Engineer: The target is the PARCEL domain protein from Mycoplasma leachii: MFSKTKLFNGDITKWNISNVTSMRQMFQGAKGFKRSLSSWKPIKVTHAKDFRKDAESNIPKENLPKFSEEILKTL

The starting minibinder is: NNHVSARQRRAIRRAAREAYDEALREAKKKGLSEEEAKDVLADRYREKAEQIPGHQSGAVITFALRQLVRFMNKIEKLFQ

In silico complex, binder last:
């Protein structure tokens, strides 16, 4: 259910990211982005350094994809 | 990085630009907020991107999502 006044940037969760292997810098500088990515489970991702660089306030920890602990340490 | 062909890159950039232009037109017509305009952009762009050959490729998805971020930033700057 979309809220007209609160912060769903379309159906980004409908993007199939199961084949993505690198999310390095994917949302770097995403100051216009304020949605949760927590429904993403990036099963093939091996690199995510700087995923949200310069956009940390826009994508707080609870809104990150469900990265493995190993990948989380590299952000 | 995985390869994204020049034809795919052009198609993705065109789809992003078209979705952005549609979002701005709708925002003007309906008096949409910045956040509503970004929602329109994301929805229209996903619909267009799904028509591009190879859109299931991880490399194509990565390139396409980076274009979305760029255009979301453009909307933000326009509304400032």
């Amino acid at each position: 259910m979309f809220s007209k006044t609160k912060l769903f940037n379309g159906d980004i969760t409908k993007w199939n990211i199961s084949n993505v292997t690198s999310m390095r810098q994917m949302f770097q500088g995403a100051k216009g982005f304020k949605r949760s990515l927590s429904s993403w489970k990036p099963i093939k991702v091996t690199h995510a350094k700087d995923f949200r660089k310069d956009a940390e306030s826009n994508i707080p920890k609870e809104n990150l994809p469900k990265f493995s602990e190993e990948i989380l340490k590299t952000l | 990085n995985n390869h994204v062909s020049a034809r795919q890159r052009r198609a993705i950039r065109r789809a992003a630009r078209e979705a952005y232009d549609e979002a701005l037109r709708e925002a003007k017509k309906k008096g949409l907020s910045e956040e509503e305009a970004k929602d329109v952009l994301a929805d229209r762009y996903r619909e267009k991107a799904e028509q591009i050959p190879g859109h299931q490729s991880g490399a194509v998805i990565t390139f396409a999502l980076r274009q979305l971020v760029r255009f979301m930033n453009k909307i933000e700057k326009l509304f400032q």

All structures and binding effects here are computed, not measured.

What comes of p.Lys38Arg with p.Leu65Ile in the binder?

Analyst: Lys38 hydrogen-bonds to the target's Gly32 backbone, and Leu65 sits against target Ile12, Trp15, Met26 and Trp40. Predicted binding is essentially unchanged, so the start remains the working design. Arginine keeps the bond, while isoleucine fills the same hydrophobic patch and adds target Phe27.

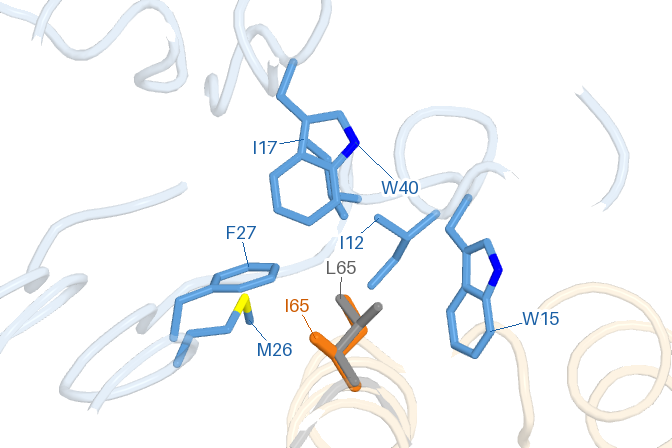
Binder p.Leu65Ile, old side chain gray and new orange, with target residues including Trp15, Met26 and Trp40 in blue. Only one of the repeated predictions is pictured each time, with dashes for its possible hydrogen bonds; the description keeps to bonds found in a majority of the models.

Engineer: And p.Asp43Asn with p.Ile61Thr?

Analyst: Asp43 lies near the target's Asp11, also negative, and Ile61 rests on target Val20. This mutant is predicted to bind better and becomes the working design. Asn43 forms a backbone hydrogen bond with Asp11, and Thr61 still meets Val20. Relief of charge repulsion is plausible, though neither substitution is isolated.

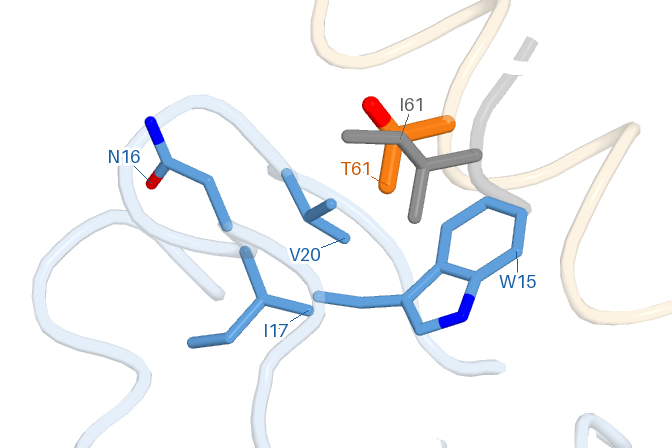
Binder p.Ile61Thr near target Trp15 and Val20.

Engineer: What does p.Thr62Val do?

Analyst: Thr62, in helix 3, only grazes target Val20, Ser22 and Met26. The modelled interface improves, and Val62 is carried forward. Valine packs against Val20 and Met26. It has threonine's shape with a methyl replacing the hydroxyl, which probably suits these nonpolar neighbours.

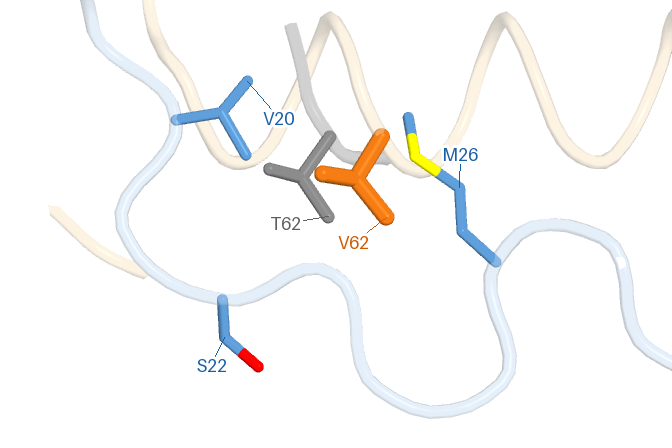
Binder p.Thr62Val with target Val20, Ser22 and Met26.

Engineer: How about p.Lys30Gln, p.Lys38Arg and p.Asn73Gln?

Analyst: Lys30 brushes target Phe2, and Lys38 bonds to target Gly32. Asn73 hydrogen-bonds to the backbone of target Gly29, Lys31 and Gly32. Predicted binding is far worse. Gln73 retains only the Gly29 bond, while Arg38 keeps its bond and Gln30 stays peripheral. The longer amide at 73 may fit that loop poorly.

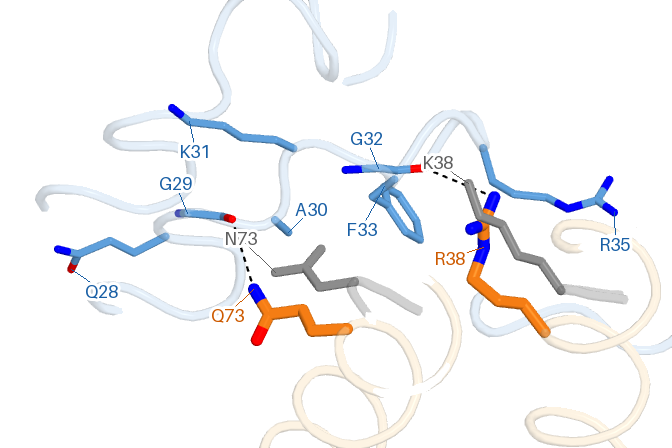
Binder p.Asn73Gln and p.Lys38Arg beside target Gly29, Lys31 and Gly32.

Engineer: What about p.Glu36Gln alone?

Analyst: Glu36, in helix 2, has no lasting contact with the target. The modelled interface holds level, and the substitution is not kept. Gln36 makes no steady contact either, so this charge seems to matter little.

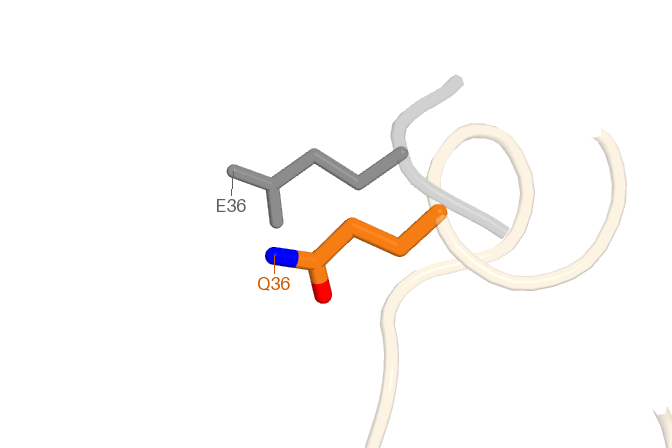
Binder p.Glu36Gln, with no target residue near enough to show.

Engineer: And p.Glu35Asp, p.Asn43Asp and p.Gln56Glu together?

Analyst: Binder Glu35 forms a salt bridge with target Arg35, Asn43 lies against target Phe8, Asn9 and Gly10, and Gln56 has a backbone bond to target Asn19. The mutant is predicted to bind worse. Asp35 pairs with target Lys34 instead, and Glu56 keeps its bond. Asp43 puts negative charge back beside target Asp11, a possible cause.

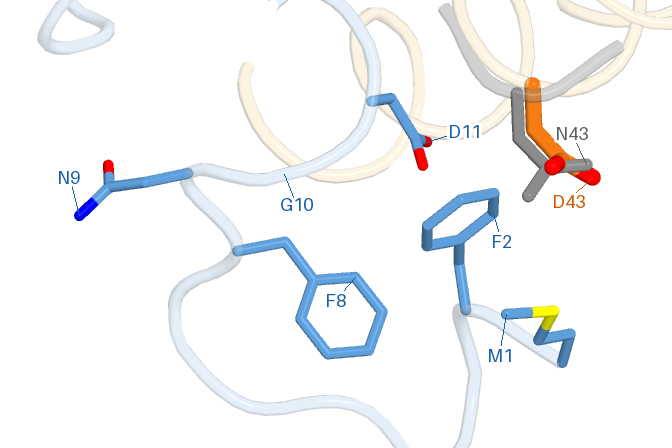
Binder p.Asn43Asp near target Phe8, Asn9, Gly10 and Asp11.

Engineer: What follows from p.Leu24Ile with p.Tyr45His?

Analyst: Leu24 has no steady target contact, and Tyr45 leans on target Trp15. Predicted binding is about the same, so the working design stands. Ile24 stays off the interface and His45 still meets Trp15, suggesting that a smaller ring suffices.

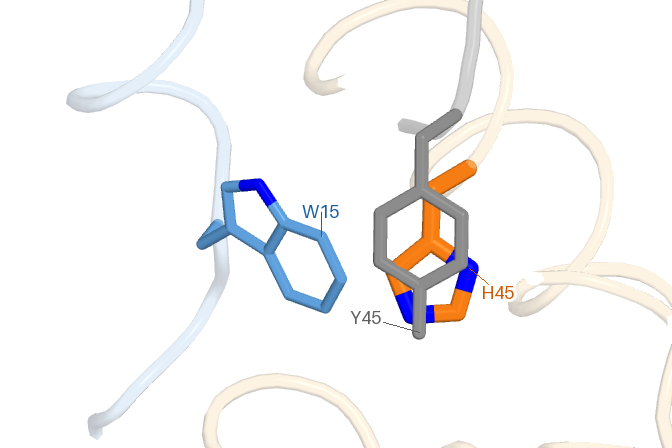
Binder p.Tyr45His beside target Trp15.

Engineer: And p.Glu36Gln, p.Leu41Phe and p.Tyr45His?

Analyst: Of the old residues, only Tyr45 steadily touches the target, at Trp15. Here the modelled interface improves, and all three substitutions enter the working design. His45 keeps that contact, while Gln36 and Phe41 make none, so contacts do not explain the gain. Phe41 is the new ingredient, but it may depend on the others.

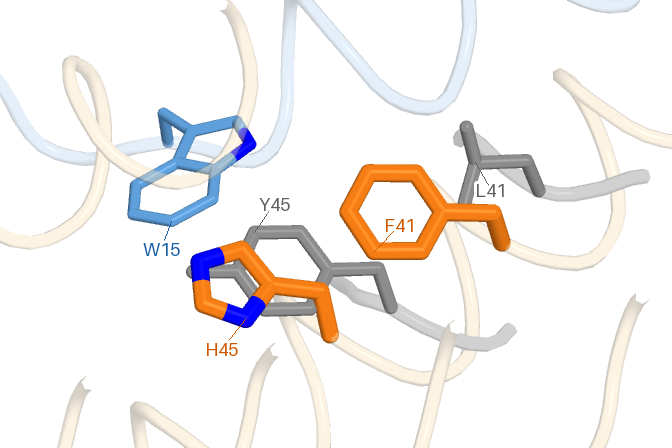
Binder p.Tyr45His and p.Leu41Phe, with target Trp15.

Engineer: How does p.Val69Ile fare?

Analyst: Val69 nestles against target Phe27 and Ala30. The mutant is predicted to bind far worse. Isoleucine keeps those contacts and reaches target Met26, so no lost contact accounts for it. The site may have little room for an extra carbon.

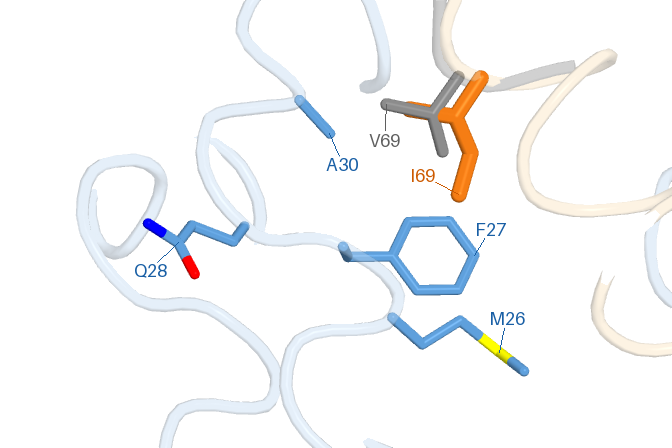
Binder p.Val69Ile with target Met26, Phe27 and Ala30.

Engineer: What of p.Arg46Ile, p.Leu65Val and p.Arg66Met?

Analyst: Arg46 forms a salt bridge with target Asp11 and lies along target Lys14 and Trp15. Leu65 fills the hydrophobic patch, and Arg66 skims target Arg24 to Met26. The modelled interface deteriorates. Ile46 loses the salt bridge, Val65 still contacts the patch, and Met66 remains marginal. The missing charge pair or the smaller side chain at 65 could be responsible.

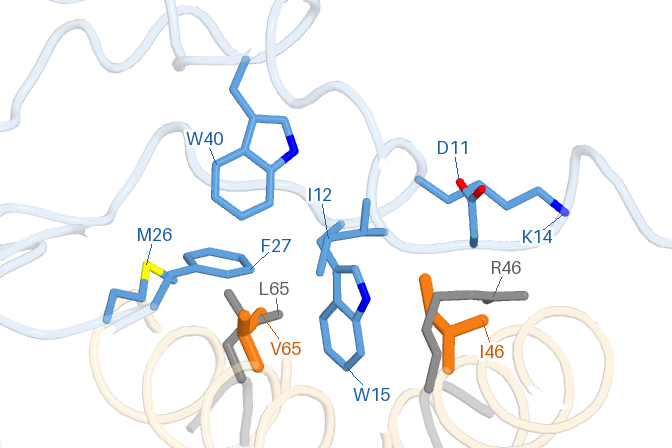
Binder p.Leu65Val and p.Arg46Ile with target Asp11, Trp15 and Met26.

Engineer: And p.Glu35Asp with p.Ala42Val?

Analyst: Glu35 pairs with the target's Arg35, and Ala42 hardly reaches target Asp11. Predicted binding shows no real change, and neither is kept. Asp35 trades the salt bridge for a backbone hydrogen bond, while Val42 packs against Asp11. Both may be tolerated, or their effects may cancel.

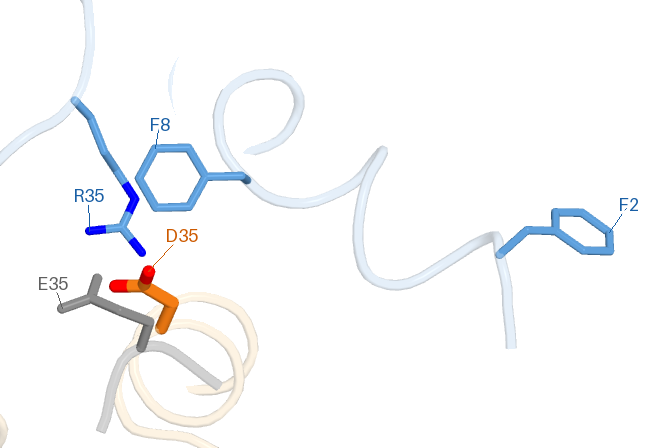
Binder p.Glu35Asp near target Phe2, Phe8 and Arg35.

Engineer: What happens with p.Asn2Thr, p.Gly58Asn and p.Asn73Gln?

Analyst: Asn2 brushes target Thr21, Gly58 grazes target Asn19 and Val20, and Asn73 bonds to the target's Gly29 to Gly32 loop. The modelled interface deteriorates sharply. Thr2 has no steady contact and Asn58 gains hydrogen bonds to Thr21, but Gln73 again loses target Lys31 and Gly32. That recurring loss points toward position 73 without isolating it.

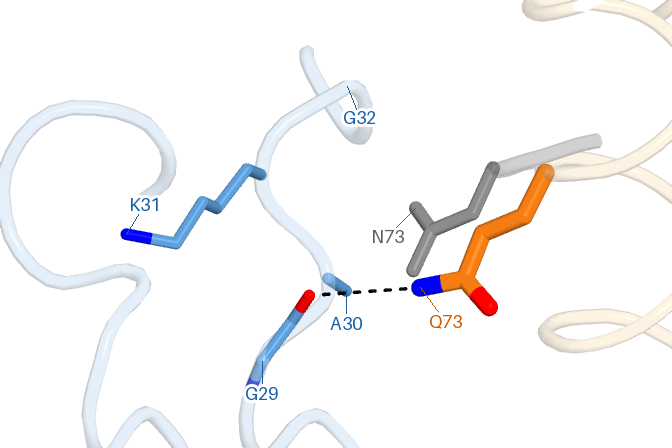
Binder p.Asn73Gln beside target Gly29, Ala30, Lys31 and Gly32.

Engineer: And p.Gln36Glu, p.Lys38Asn and p.Asn43Asp?

Analyst: Gln36 is off the interface, Lys38 bonds to and packs against target Gly32, and Asn43 now just brushes target Asp11. Binding is predicted to be much worse. Glu36 stays clear, Asn38 keeps the bond without the packing, and Asp43 meets target Asn9 and Gly10. Binder Arg46 also loses its salt bridge to Asp11, perhaps disturbed by the added negative charge.

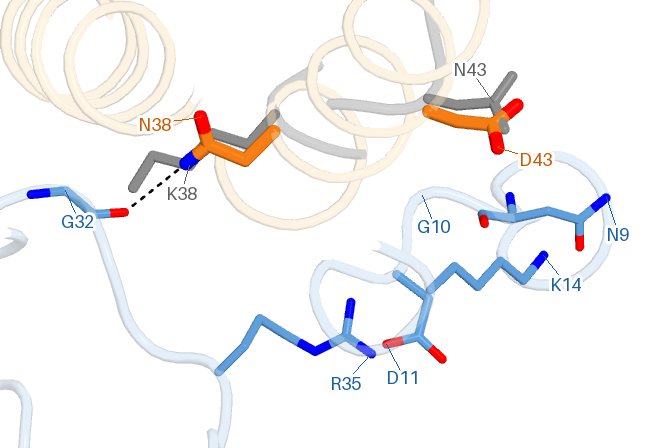
Binder p.Asn43Asp and p.Lys38Asn with target Gly10, Asp11 and Gly32.

Engineer: How about p.Leu68Gln, p.Met72Gln and p.Asn73Leu?

Analyst: Leu68 covers target Trp15 and Phe33, Met72 also meets Phe33, and Asn73 holds the target loop's backbone. This mutant is predicted to bind far worse. Gln68 hydrogen-bonds to Trp15, but both glutamines leave Phe33, and leucine's side chain cannot make Asn73's bonds. Binder Lys38 loses target Gly32 too. The polarity seems mismatched at each substituted position.

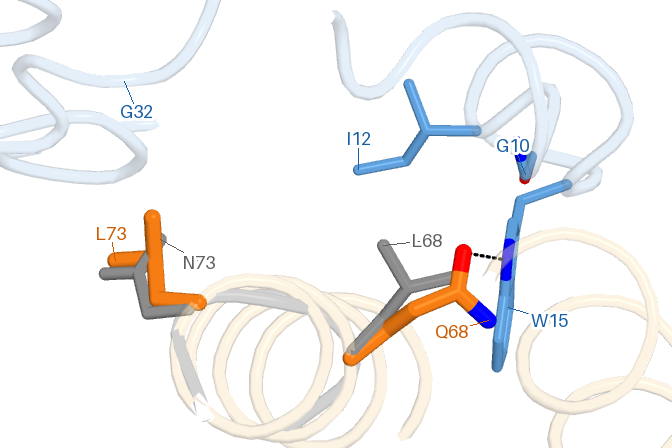
Binder p.Asn73Leu and p.Leu68Gln near target Trp15 and Gly32, with the old binder overlaid on the new pose.

Engineer: And p.Leu65Gln by itself?

Analyst: Leu65 sits among target Trp15, Met26 and Trp40. The modelled interface deteriorates severely. The mutant cannot be placed reliably on the target, so its contacts are unknown. Burying a polar amide among these hydrophobic side chains is probably costly.

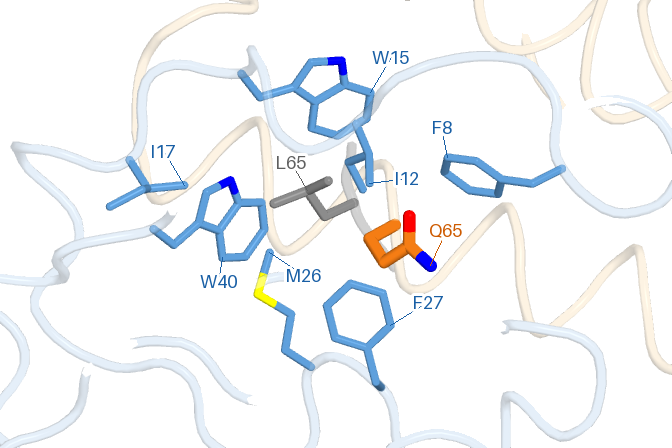
Binder p.Leu65Gln with target Trp15, Met26, Phe27 and Trp40.

Engineer: What about p.Glu35Arg with p.Gly58Ser?

Analyst: Glu35 has its salt bridge to target Arg35, and Gly58 lies lightly by target Asn19 and Val20. Predicted binding is worse. Ser58 adds hydrogen bonds to target Thr21, but the binder's new arginine sits beside the target's Arg35. Repulsion may outweigh the added bonds.

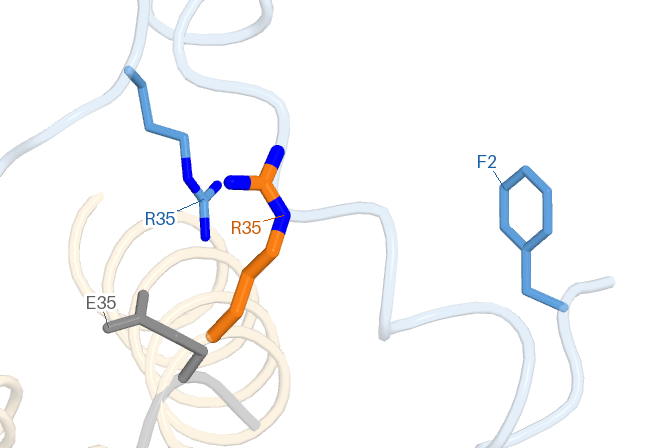
Binder p.Glu35Arg near target Phe2 and Arg35.

Engineer: And p.Val69Asn?

Analyst: Val69 rests on target Phe27 and Ala30. The mutant is predicted to bind worse, though the drop is smaller than with isoleucine. Asn69 keeps both contacts, but binder Asn73 loses its packing on Ala30. The site seems to want both valine's size and its nonpolar character.

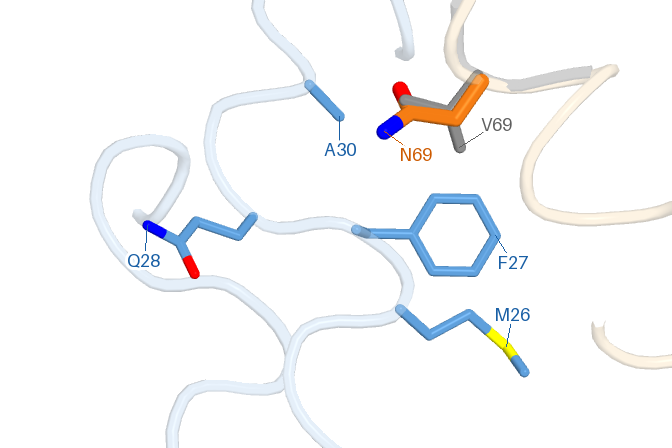
Binder p.Val69Asn with target Phe27 and Ala30.

Engineer: Which design comes out best overall?

Analyst: The working design carrying p.Glu36Gln, p.Leu41Phe, p.Asp43Asn, p.Tyr45His, p.Ile61Thr and p.Thr62Val. It is predicted to bind far better than the start, with a confidently modelled interface: NNHVSARQRRAIRRAAREAYDEALREAKKKGLSEEQAKDVFANRHREKAEQIPGHQSGAVTVFALRQLVRFMNKIEKLFQ

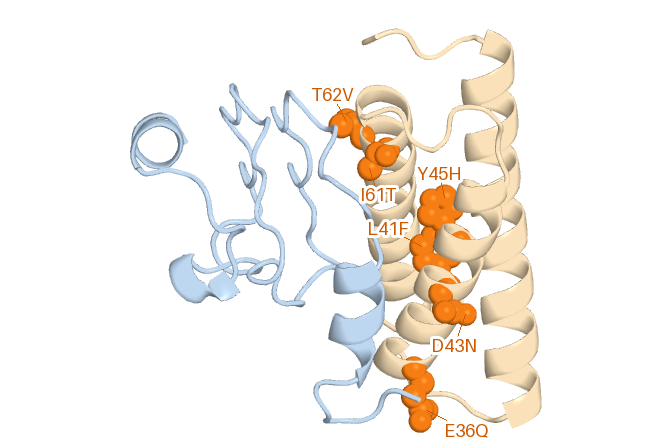
The final complex, target pale blue and binder pale orange, with side chains that differ from the start as orange spheres.

Engineer: So what does this target want from a binder?

Analyst: The predictions favor a closely fitted nonpolar face on helix 3: Val62 against target Val20 and Met26, leucine or perhaps isoleucine at 65 among target Trp15, Met26 and Trp40, and Val69 on target Phe27 and Ala30. Single substitutions support Val62, Leu65 and Val69 directly.

Combined mutants suggest the rest. Binder Leu68 and Met72 cover target Phe33, and a ring at 45 meets target Trp15. Asn73 and a long basic residue at 38 bond to the target's backbone around Gly32, while Arg46 pairs with target Asp11, with neutral Asn43 nearby.

The predictions disfavor polar residues at 65 or 69 and extra bulk at 69. Less certainly, they argue against replacing Asn73, or putting negative charge at 43 or positive charge at 35, where the target presents the same charge.